The target is a type II toxin-antitoxin system HicB family antitoxin from Gammaproteobacteria.

Target sequence: MDIQFPAVFEPQEPSGFFVRFVDIPEAITQGEDRIECEYNGAEVLSLILEEYFETEREIPRPSANVKNAHYIAPDAEIQAALLNRWAKNNLPSNGHVVIAPPPTTKECFTKAGQAMATG

Starting nanobody, numbered sequentially along the chain: QVQLVESGGGSVQAGGSLRLSCAASGQKRRLGSMGWFRQAPGKEREGVAALDTSDGSTYYADSVKGRFTVSLDNAKNTVYLQMNSLKPEDTALYYCAASYSGNLRGIREPLFAYWGQGTQVTVSA

In silico complex, binder last:
């Protein structure tokens, strides 16, 4: 099962689309067609989510049922880190879940970053 | 997190020149595009100039072509806007903007995710 975030593809002149993630405002890119937009979208989404993990920002869950959205998954290592983070957020709200995402997300980020760097 | 710091704004007489600078820091990897936007009182913000950092392609608003030059110093992660033959109509708050996305096709404000605080440029008649 893939974790996917909704992106809106907005036409631009003379051709192509801006790609905007509804829940992740810094995740912005573009492409000429759907395939390029999905590829660039996944790349920028993964990059920005990695930044959110490193700065310990709250990560919103994907909005459901966004009309005319393209649902795009980040890298597999980022998805694993999201699942772990959100599982901890279901604990009682005394601050522990929000404050202490496990350090094991470091391993996820390292693998994703290394793979892209050696490409 | 990406931070953009503008400098070089000020007051100048019509016909004069100014050079704006925008230093980028905090990026996780090289920014794909950088640019300049401006907003005059009572007007919508408009694109002025932009640069694709991968191949150095530049784009200009028609109103500034031949007078303004955008350039990049990769070593300093700093984009410049050289503004010559300034007119009173160039008076505005000038914003630096950046994106991780490259492949610019023009000055496309929606592409830019990171913004500076702005630097004022005032051109007296």
């Amino acid at each position: 099962m893939d974790i996917q975030f909704p992106a809106v593809f907005e036409p631009q002149e003379p051709s192509g689309f801006f790609v905007r993630f509804v829940d992740i405002p810094e995740a912005i890119t573009q492409g000429e067609d759907r395939i390029e937009c999905e590829y660039n979208g996944a790349e920028v989404l993964s990059l920005i989510l990695e930044e959110y993990f490193e700065t310990e920002r709250e990560i919103p869950r994907p909005s459901a049922n966004v009309k005319n959205a393209h649902y795009i998954a980040p890298d597999a290592e980022i998805q694993a880190a999201l699942l772990n983070r959100w599982a901890k957020n279901n604990l009682p709200s005394n601050g522990h879940v929000v404050i202490a995402p496990p350090p094991t997300t470091k391993e996820c980020f390292t693998k994703a970053g290394q793979a892209m760097a050696t490409g | 997190q990406v931070q953009l710091v503008e400098s070089g704004g000020g007051s100048v007489q019509a016909g004069g020149s100014l050079r704006l600078s925008c230093a980028a820091s905090g990026q996780k990897r090289r920014l794909g595009s950088m640019g300049w936007f401006r907003q005059a009182p009572g007007k919508e913000r408009e694109g002025v100039a932009a640069l694709d950092t991968s191949d150095g392609s530049t784009y200009y608003a028609d109103s500034v072509k031949g007078r303004f030059t955008v350039s990049l110093d990769n070593a300093k992660n700093t984009v410049y806007l050289q503004m010559n033959s300034l007119k009173p109509e160039d008076t505005a708050l000038y914003y630096c903007a950046a994106s991780y996305s490259g492949n610019l096709r023009g000055i496309r404000e929606p592409l830019f995710a990171y913004w500076g605080q702005g630097t004022q440029v005032t051109v007296s008649a």

The structures and effects described here come from a prediction model, not from measurement, and real binding may differ.

## Trial 1: S101K

We begin with S101K in the nanobody's CDR3, where the serine rests against target T29 and hydrogen bonds to it. The edit is predicted to impair binding. The model cannot place this variant reliably, so we can only suspect that lysine is too long for the site. The starting design remains the incumbent, our best so far.

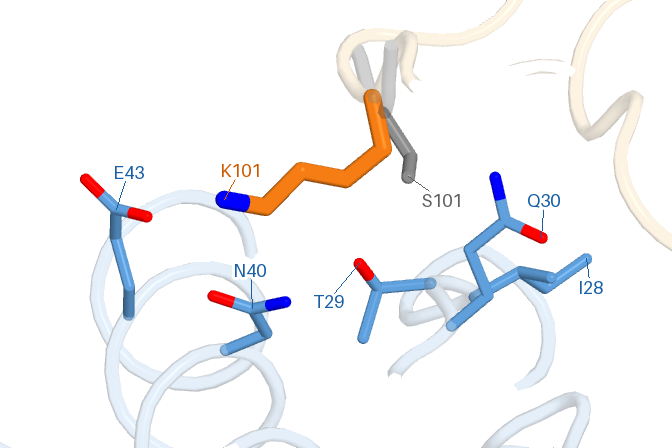
S101K is laid onto the earlier design's pose near target I28, T29, Q30, N40 and E43, with the old side chain gray, the new one orange and target residues blue. Throughout, dashed lines are the polar contacts of just the one model drawn; only those that persist from model to model count as bonds in the text.

## Trial 2: G106R and R108S

Next come G106R and R108S in CDR3. G106 has no lasting contact, while R108 touches target F18 and hydrogen bonds to the backbone of E13.

This variant is predicted to bind better and becomes the incumbent. R106 hydrogen bonds to target Q12 and lies against P14, and S108 keeps the F18 contact. Position 106 may be the better place from which to reach this target loop, though we cannot separate the two edits.

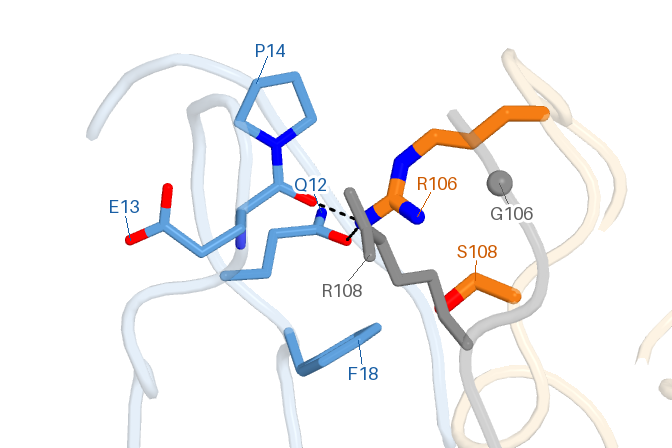
G106R and R108S are shown with target Q12, E13, P14 and F18.

## Trial 3: L104F

L104F replaces a CDR3 leucine that only grazes target Q30. We expect the edit to reduce affinity, so the incumbent stays. The ring does settle against Q30, but binder K28, S101 and L111 lose contact with target T55, V44 and T29, respectively. The extra bulk may cost more in overall fit than it gains locally.

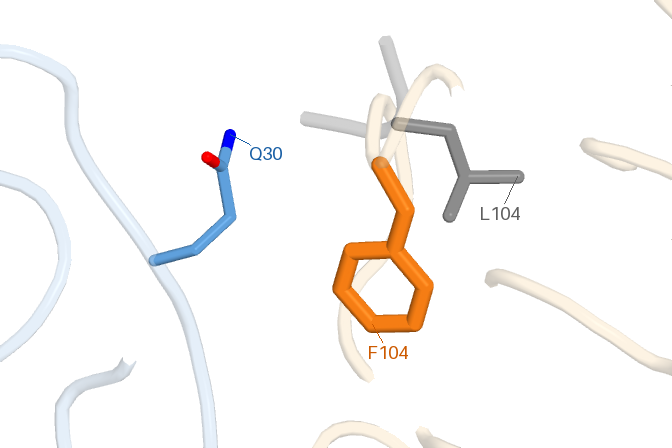
L104F is shown beside target Q30.

## Trial 4: K28T and P110R

Here K28T in CDR1 joins P110R in CDR3. The lysine lies along target E51, E54 and T55, and the proline sits against F18.

Together they are predicted to improve binding, and both are carried forward. R110 keeps F18 and adds a salt bridge to target E10. T28 makes no persistent contact, but binder Q27 takes over at E51 and T55, and R30 meets target L47. Binder R29 and Y100 lose their links to E50 and E51, respectively. The gain could come from the new charge pair, the rearranged CDR1, or both.

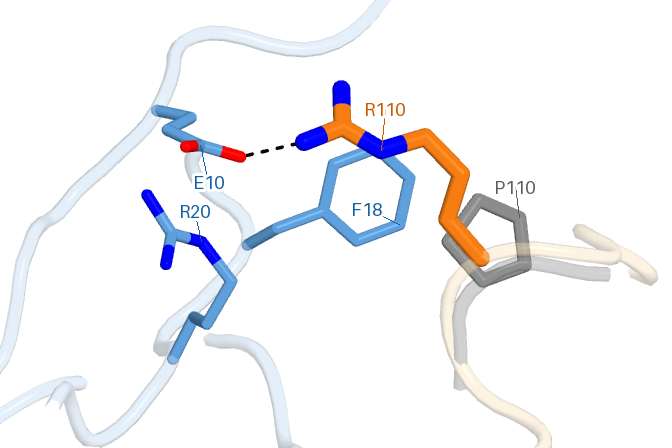
P110R is shown with target E10, F18 and R20.

## Trial 5: R30S

Now consider R30S in CDR1. The arginine leans on target L47 and E50 and forms salt bridges with E50, E51 and E54, all on one helix.

The serine variant is predicted to bind worse and is dropped. S30 offers just a hydrogen bond to E51. This acidic patch seems to want a long, positively charged side chain.

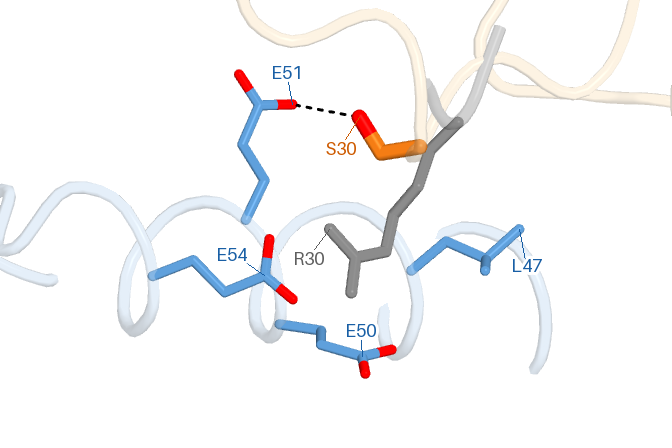
R30S is shown facing target L47, E50, E51 and E54.

## Trial 6: R29Y and L111V

This trial combines R29Y in CDR1 with L111V in CDR3. R29 forms a salt bridge with target E54, and L111 nestles against F18, T29 and Q30.

The pair is expected to reduce affinity sharply, and we keep the incumbent. Y29 touches target L47 and hydrogen bonds to E50, V111 loses T29, and the nanobody docks differently, giving up its Q27 contacts. Lost charge and a shorter hydrophobic side chain are both plausible causes.

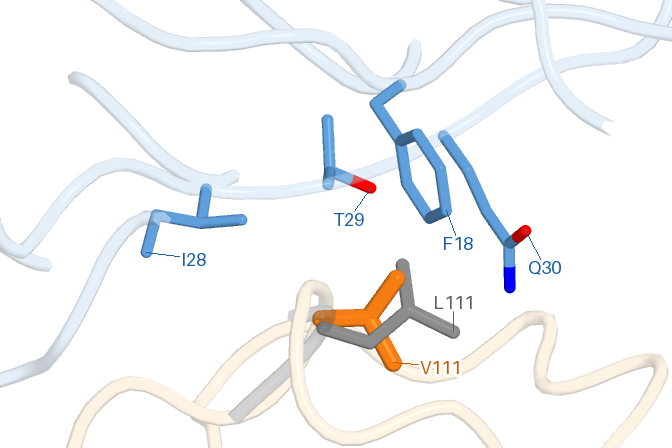
L111V is shown with target F18, I28, T29 and Q30, with the old binder laid onto the new pose.

## Trial 7: Y100W and L104D

Y100W and L104D both fall in CDR3. The tyrosine contacts target E26 and I48, and the leucine brushes Q30.

Predicted binding is about the same, so the incumbent stands. W100 keeps the old contacts and adds target E51, and D104 hydrogen bonds to Q30. However, binder N103 loses its hydrogen bonds to Q30 and N40, so gains and losses may cancel.

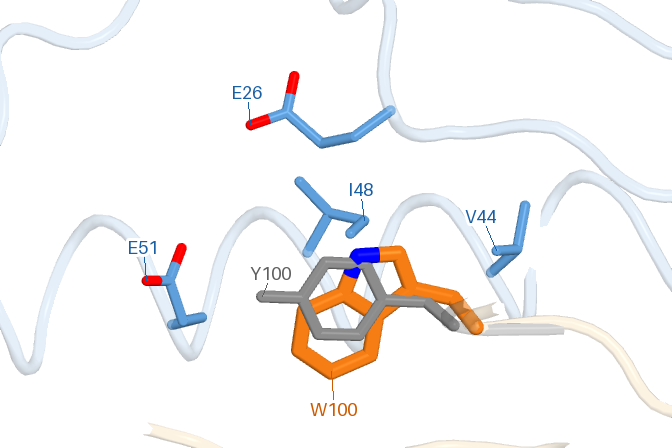
Y100W is shown among target E26, V44, I48 and E51.

## Trial 8: R105D and R106G

R105D and R106G replace neighboring CDR3 arginines. Both form salt bridges with target E32; R105 also pairs with E36, and R106 engages Q12 and P14.

This design is predicted to bind far worse, and neither edit is kept. G106 holds on to nothing, while D105 puts a negative charge next to target E32. Attraction has probably turned into repulsion, although we cannot say how much each edit costs.

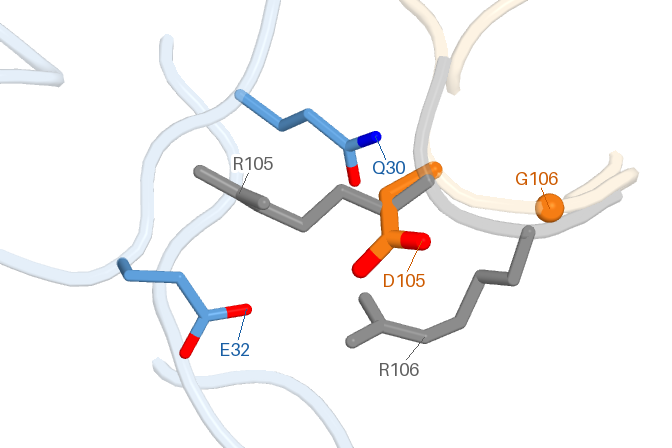
R105D and R106G are shown near target Q30 and E32, with the old binder laid onto the new pose.

## Trial 9: A113P

Late in CDR3, A113P changes an alanine that touches target E26. The edit is expected to enhance affinity, giving us a new incumbent. Proline keeps E26 and also reaches target I28. Its ring supplies more nonpolar surface and restricts the backbone, which may help hold the loop in its bound shape.

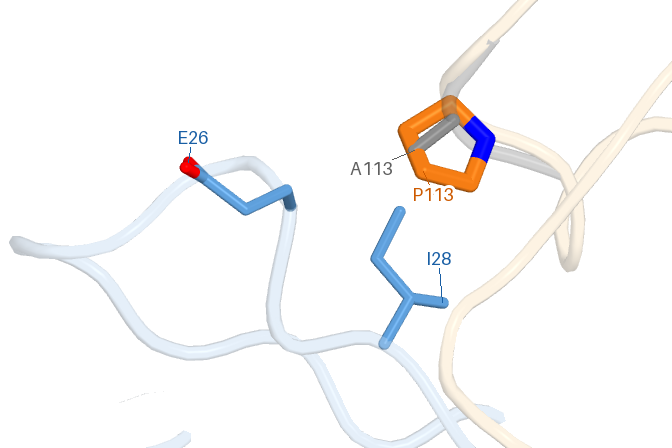
A113P is shown next to target E26 and I28.

## Trial 10: S99T and Y100F

S99T and Y100F are conservative edits in CDR3. The serine skims target I28, and the tyrosine sits against E26 and I48.

The combination is predicted to impair binding and is set aside. Both new residues make the same contacts as the old ones, so contacts do not explain the result. The missing tyrosine hydroxyl or the added threonine methyl could matter.

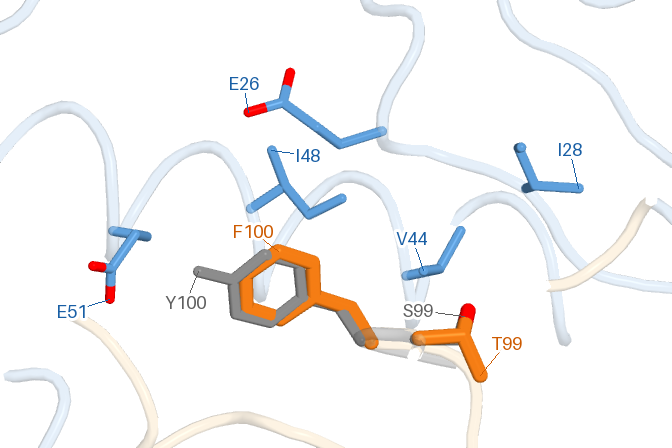
S99T and Y100F are shown with target E26, I28, V44, I48 and E51, with the old binder laid onto the new pose.

## Trial 11: S54G

We move to CDR2 for S54G, where the serine has no regular partner on the target. Affinity is expected to be essentially unchanged, and we retain the incumbent. Glycine finds no partner either, and although binder P113 slips away from target I28, position 54 appears to contribute little.

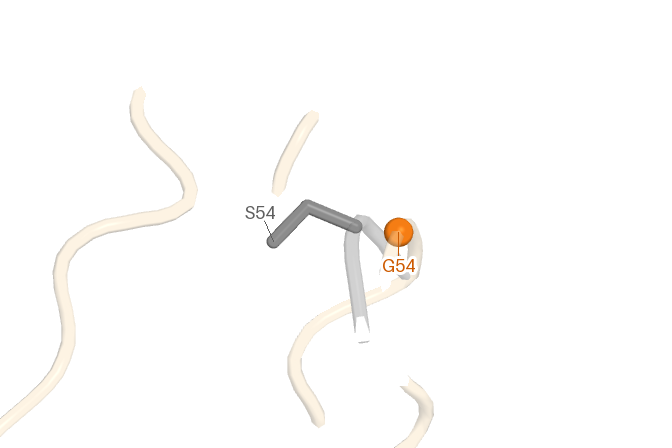
S54G is shown, with no target residue close enough to be drawn.

## Trial 12: L104I and L111V

L104I and L111V exchange two CDR3 leucines. L104 is at the fringe of target Q30, while L111 lies against F18, T29 and Q30.

The resulting design is predicted to bind worse and is not kept. I104 loses touch with the target, whereas V111 keeps its partners and adds I28. Elsewhere, binder N103, R106 and Y114 lose contact with target E43, P14 and E26, respectively. Both new side chains branch close to the backbone, which may reshape the loop.

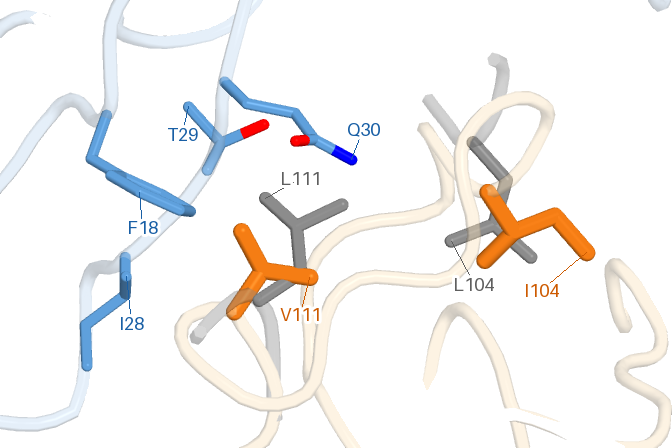
L104I and L111V are shown with target F18, I28, T29 and Q30, with the old binder laid onto the new pose.

## Trial 13: S101F

S101F returns to the CDR3 serine that hydrogen bonds to target T29. This edit is predicted to impair binding severely, leaving the incumbent in place. The ring touches T29, Q30 and N40, but the hydrogen bond is gone, and binder N103 loses its hold on Q30 and N40. As with lysine, the likely problem is a large side chain in a small space.

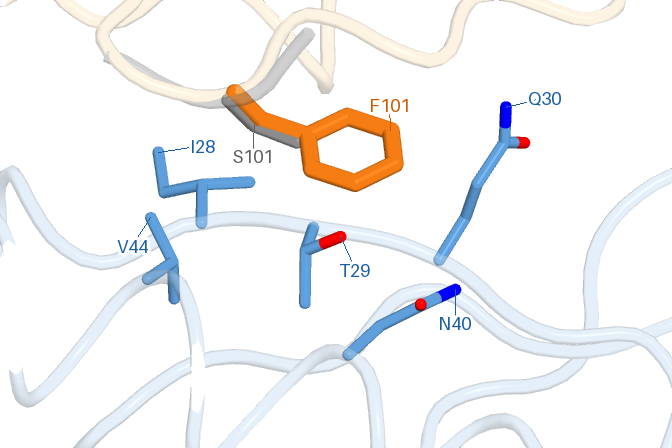
S101F is shown with target I28, T29, Q30, N40 and V44.

## Trial 14: S101A and L111F

Now S101A is paired with L111F. Both original CDR3 residues touch target T29, the serine with a hydrogen bond, and the leucine also meets F18 and Q30.

We expect these edits to reduce affinity, and both are discarded. A101 still touches T29 but has no hydroxyl to bond with, and F111 loses F18. Binder N103 also gives up contacts with target N40 and E43. Being small may not be enough at 101, though the ring at 111 could equally be responsible.

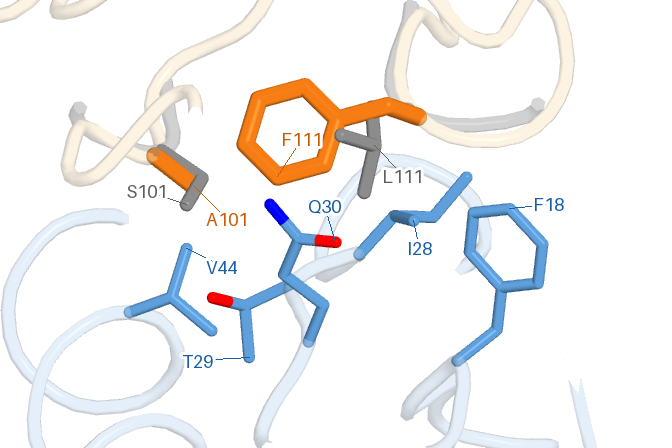
S101A and L111F are shown with target F18, I28, T29, Q30 and V44.

## Trial 15: N103S and R110P

In CDR3 we have N103S and the reversion R110P. N103 hydrogen bonds to target N40 and E43 and, through a backbone interaction, to Q30. R110 pairs with E10 and touches F18.

The variant is predicted to bind about as well as the incumbent, which stays. S103 retains only the backbone bond, and P110 only the F18 contact. The lost polar contacts may therefore be dispensable, which cautions us against crediting the E10 salt bridge for trial 4.

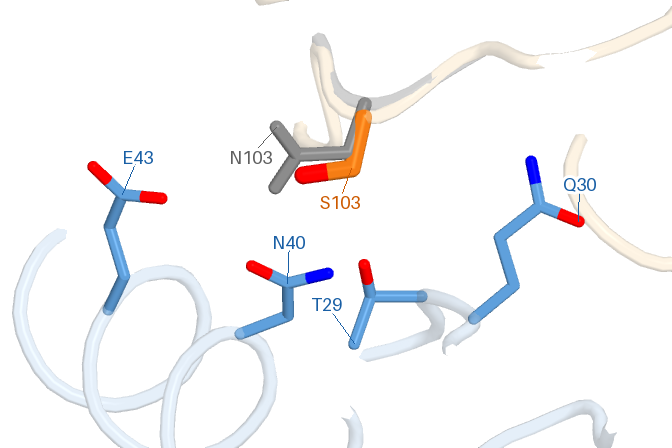
N103S is shown with target T29, Q30, N40 and E43.

## Trial 16: R30L and Y100F

R30L in CDR1 comes with Y100F in CDR3. R30 touches target L47 and bridges to E50, E51 and E54, while Y100 contacts E26 and I48.

The pair is predicted to impair binding, so the incumbent holds. L30 lies against L47, E50 and E51 but cannot form salt bridges, although binder R29 gains one with E50. F100 trades E26 for E51. As with R30S, the missing charge is a likely cause, but Y100F may contribute.

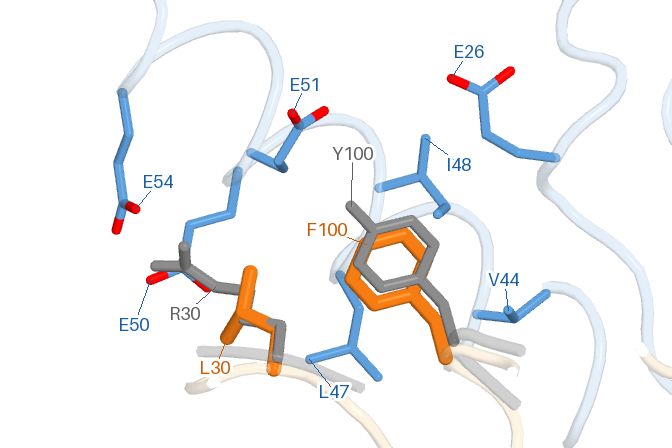
R30L and Y100F are shown with target E26, V44, L47, I48, E50, E51 and E54.

## Trial 17: S108R and P113A

S108R and P113A restore two starting residues in CDR3. S108 touches target F18, and P113 rests on E26 and I28.

This variant is expected to reduce affinity greatly and is dropped. A113 loses I28, undoing trial 9. R108 leaves F18 and reaches target Q12, Q30 and the E13 backbone, while binder R106 loses its bonds to Q12 and E32. The two arginines may be competing for the same part of the target.

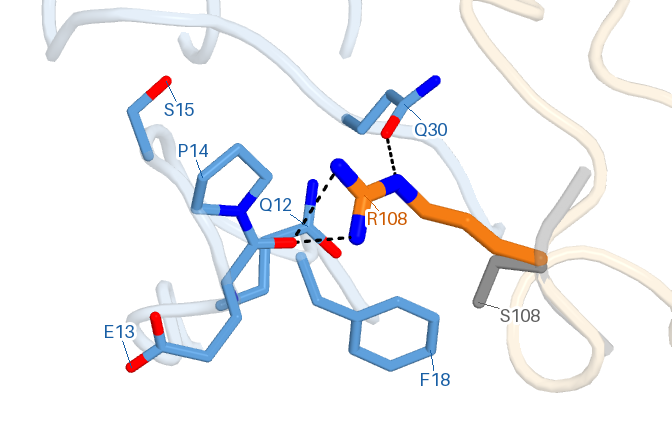
S108R is shown with target Q12, E13, P14, S15, F18 and Q30.

## The overall best

The best design emerges from trial 9 and carries K28T, G106R, R108S, P110R and A113P. It is predicted to bind far better than the start, with moderate confidence in the modelled interface.

Final sequence: QVQLVESGGGSVQAGGSLRLSCAASGQTRRLGSMGWFRQAPGKEREGVAALDTSDGSTYYADSVKGRFTVSLDNAKNTVYLQMNSLKPEDTALYYCAASYSGNLRRISERLFPYWGQGTQVTVSA

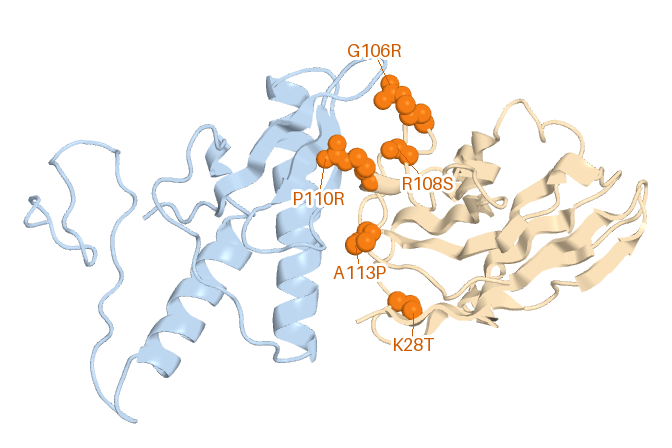
The final complex is shown with the target pale blue, the binder pale orange and the side chains that differ from the start as orange spheres.

## What this target wants

The predictions favor positive charge facing the target's acidic patches. In CDR1, that means arginine at 30 against E50, E51 and E54, probably supported by R29. In CDR3, it means arginines at 105 and 106 around target E32, although these were only removed together. Arginine at 110 appears optional.

Between those patches, the predictions favor a close fit along the target's strands: a small, hydrogen-bonding serine at binder position 101 against T29, and proline at 113 against E26 and I28. On evidence from paired edits only, they also favor leucine at 111 against target F18, T29 and Q30, a small residue at 108 alongside R106, and tyrosine or perhaps tryptophan at 100 against I48.

They disfavor large side chains at binder position 101, phenylalanine at 104, loss of the charge at 30 and, probably, an acid at 105. A new contact at the edited residue is not enough, so check what its neighbors give up in exchange.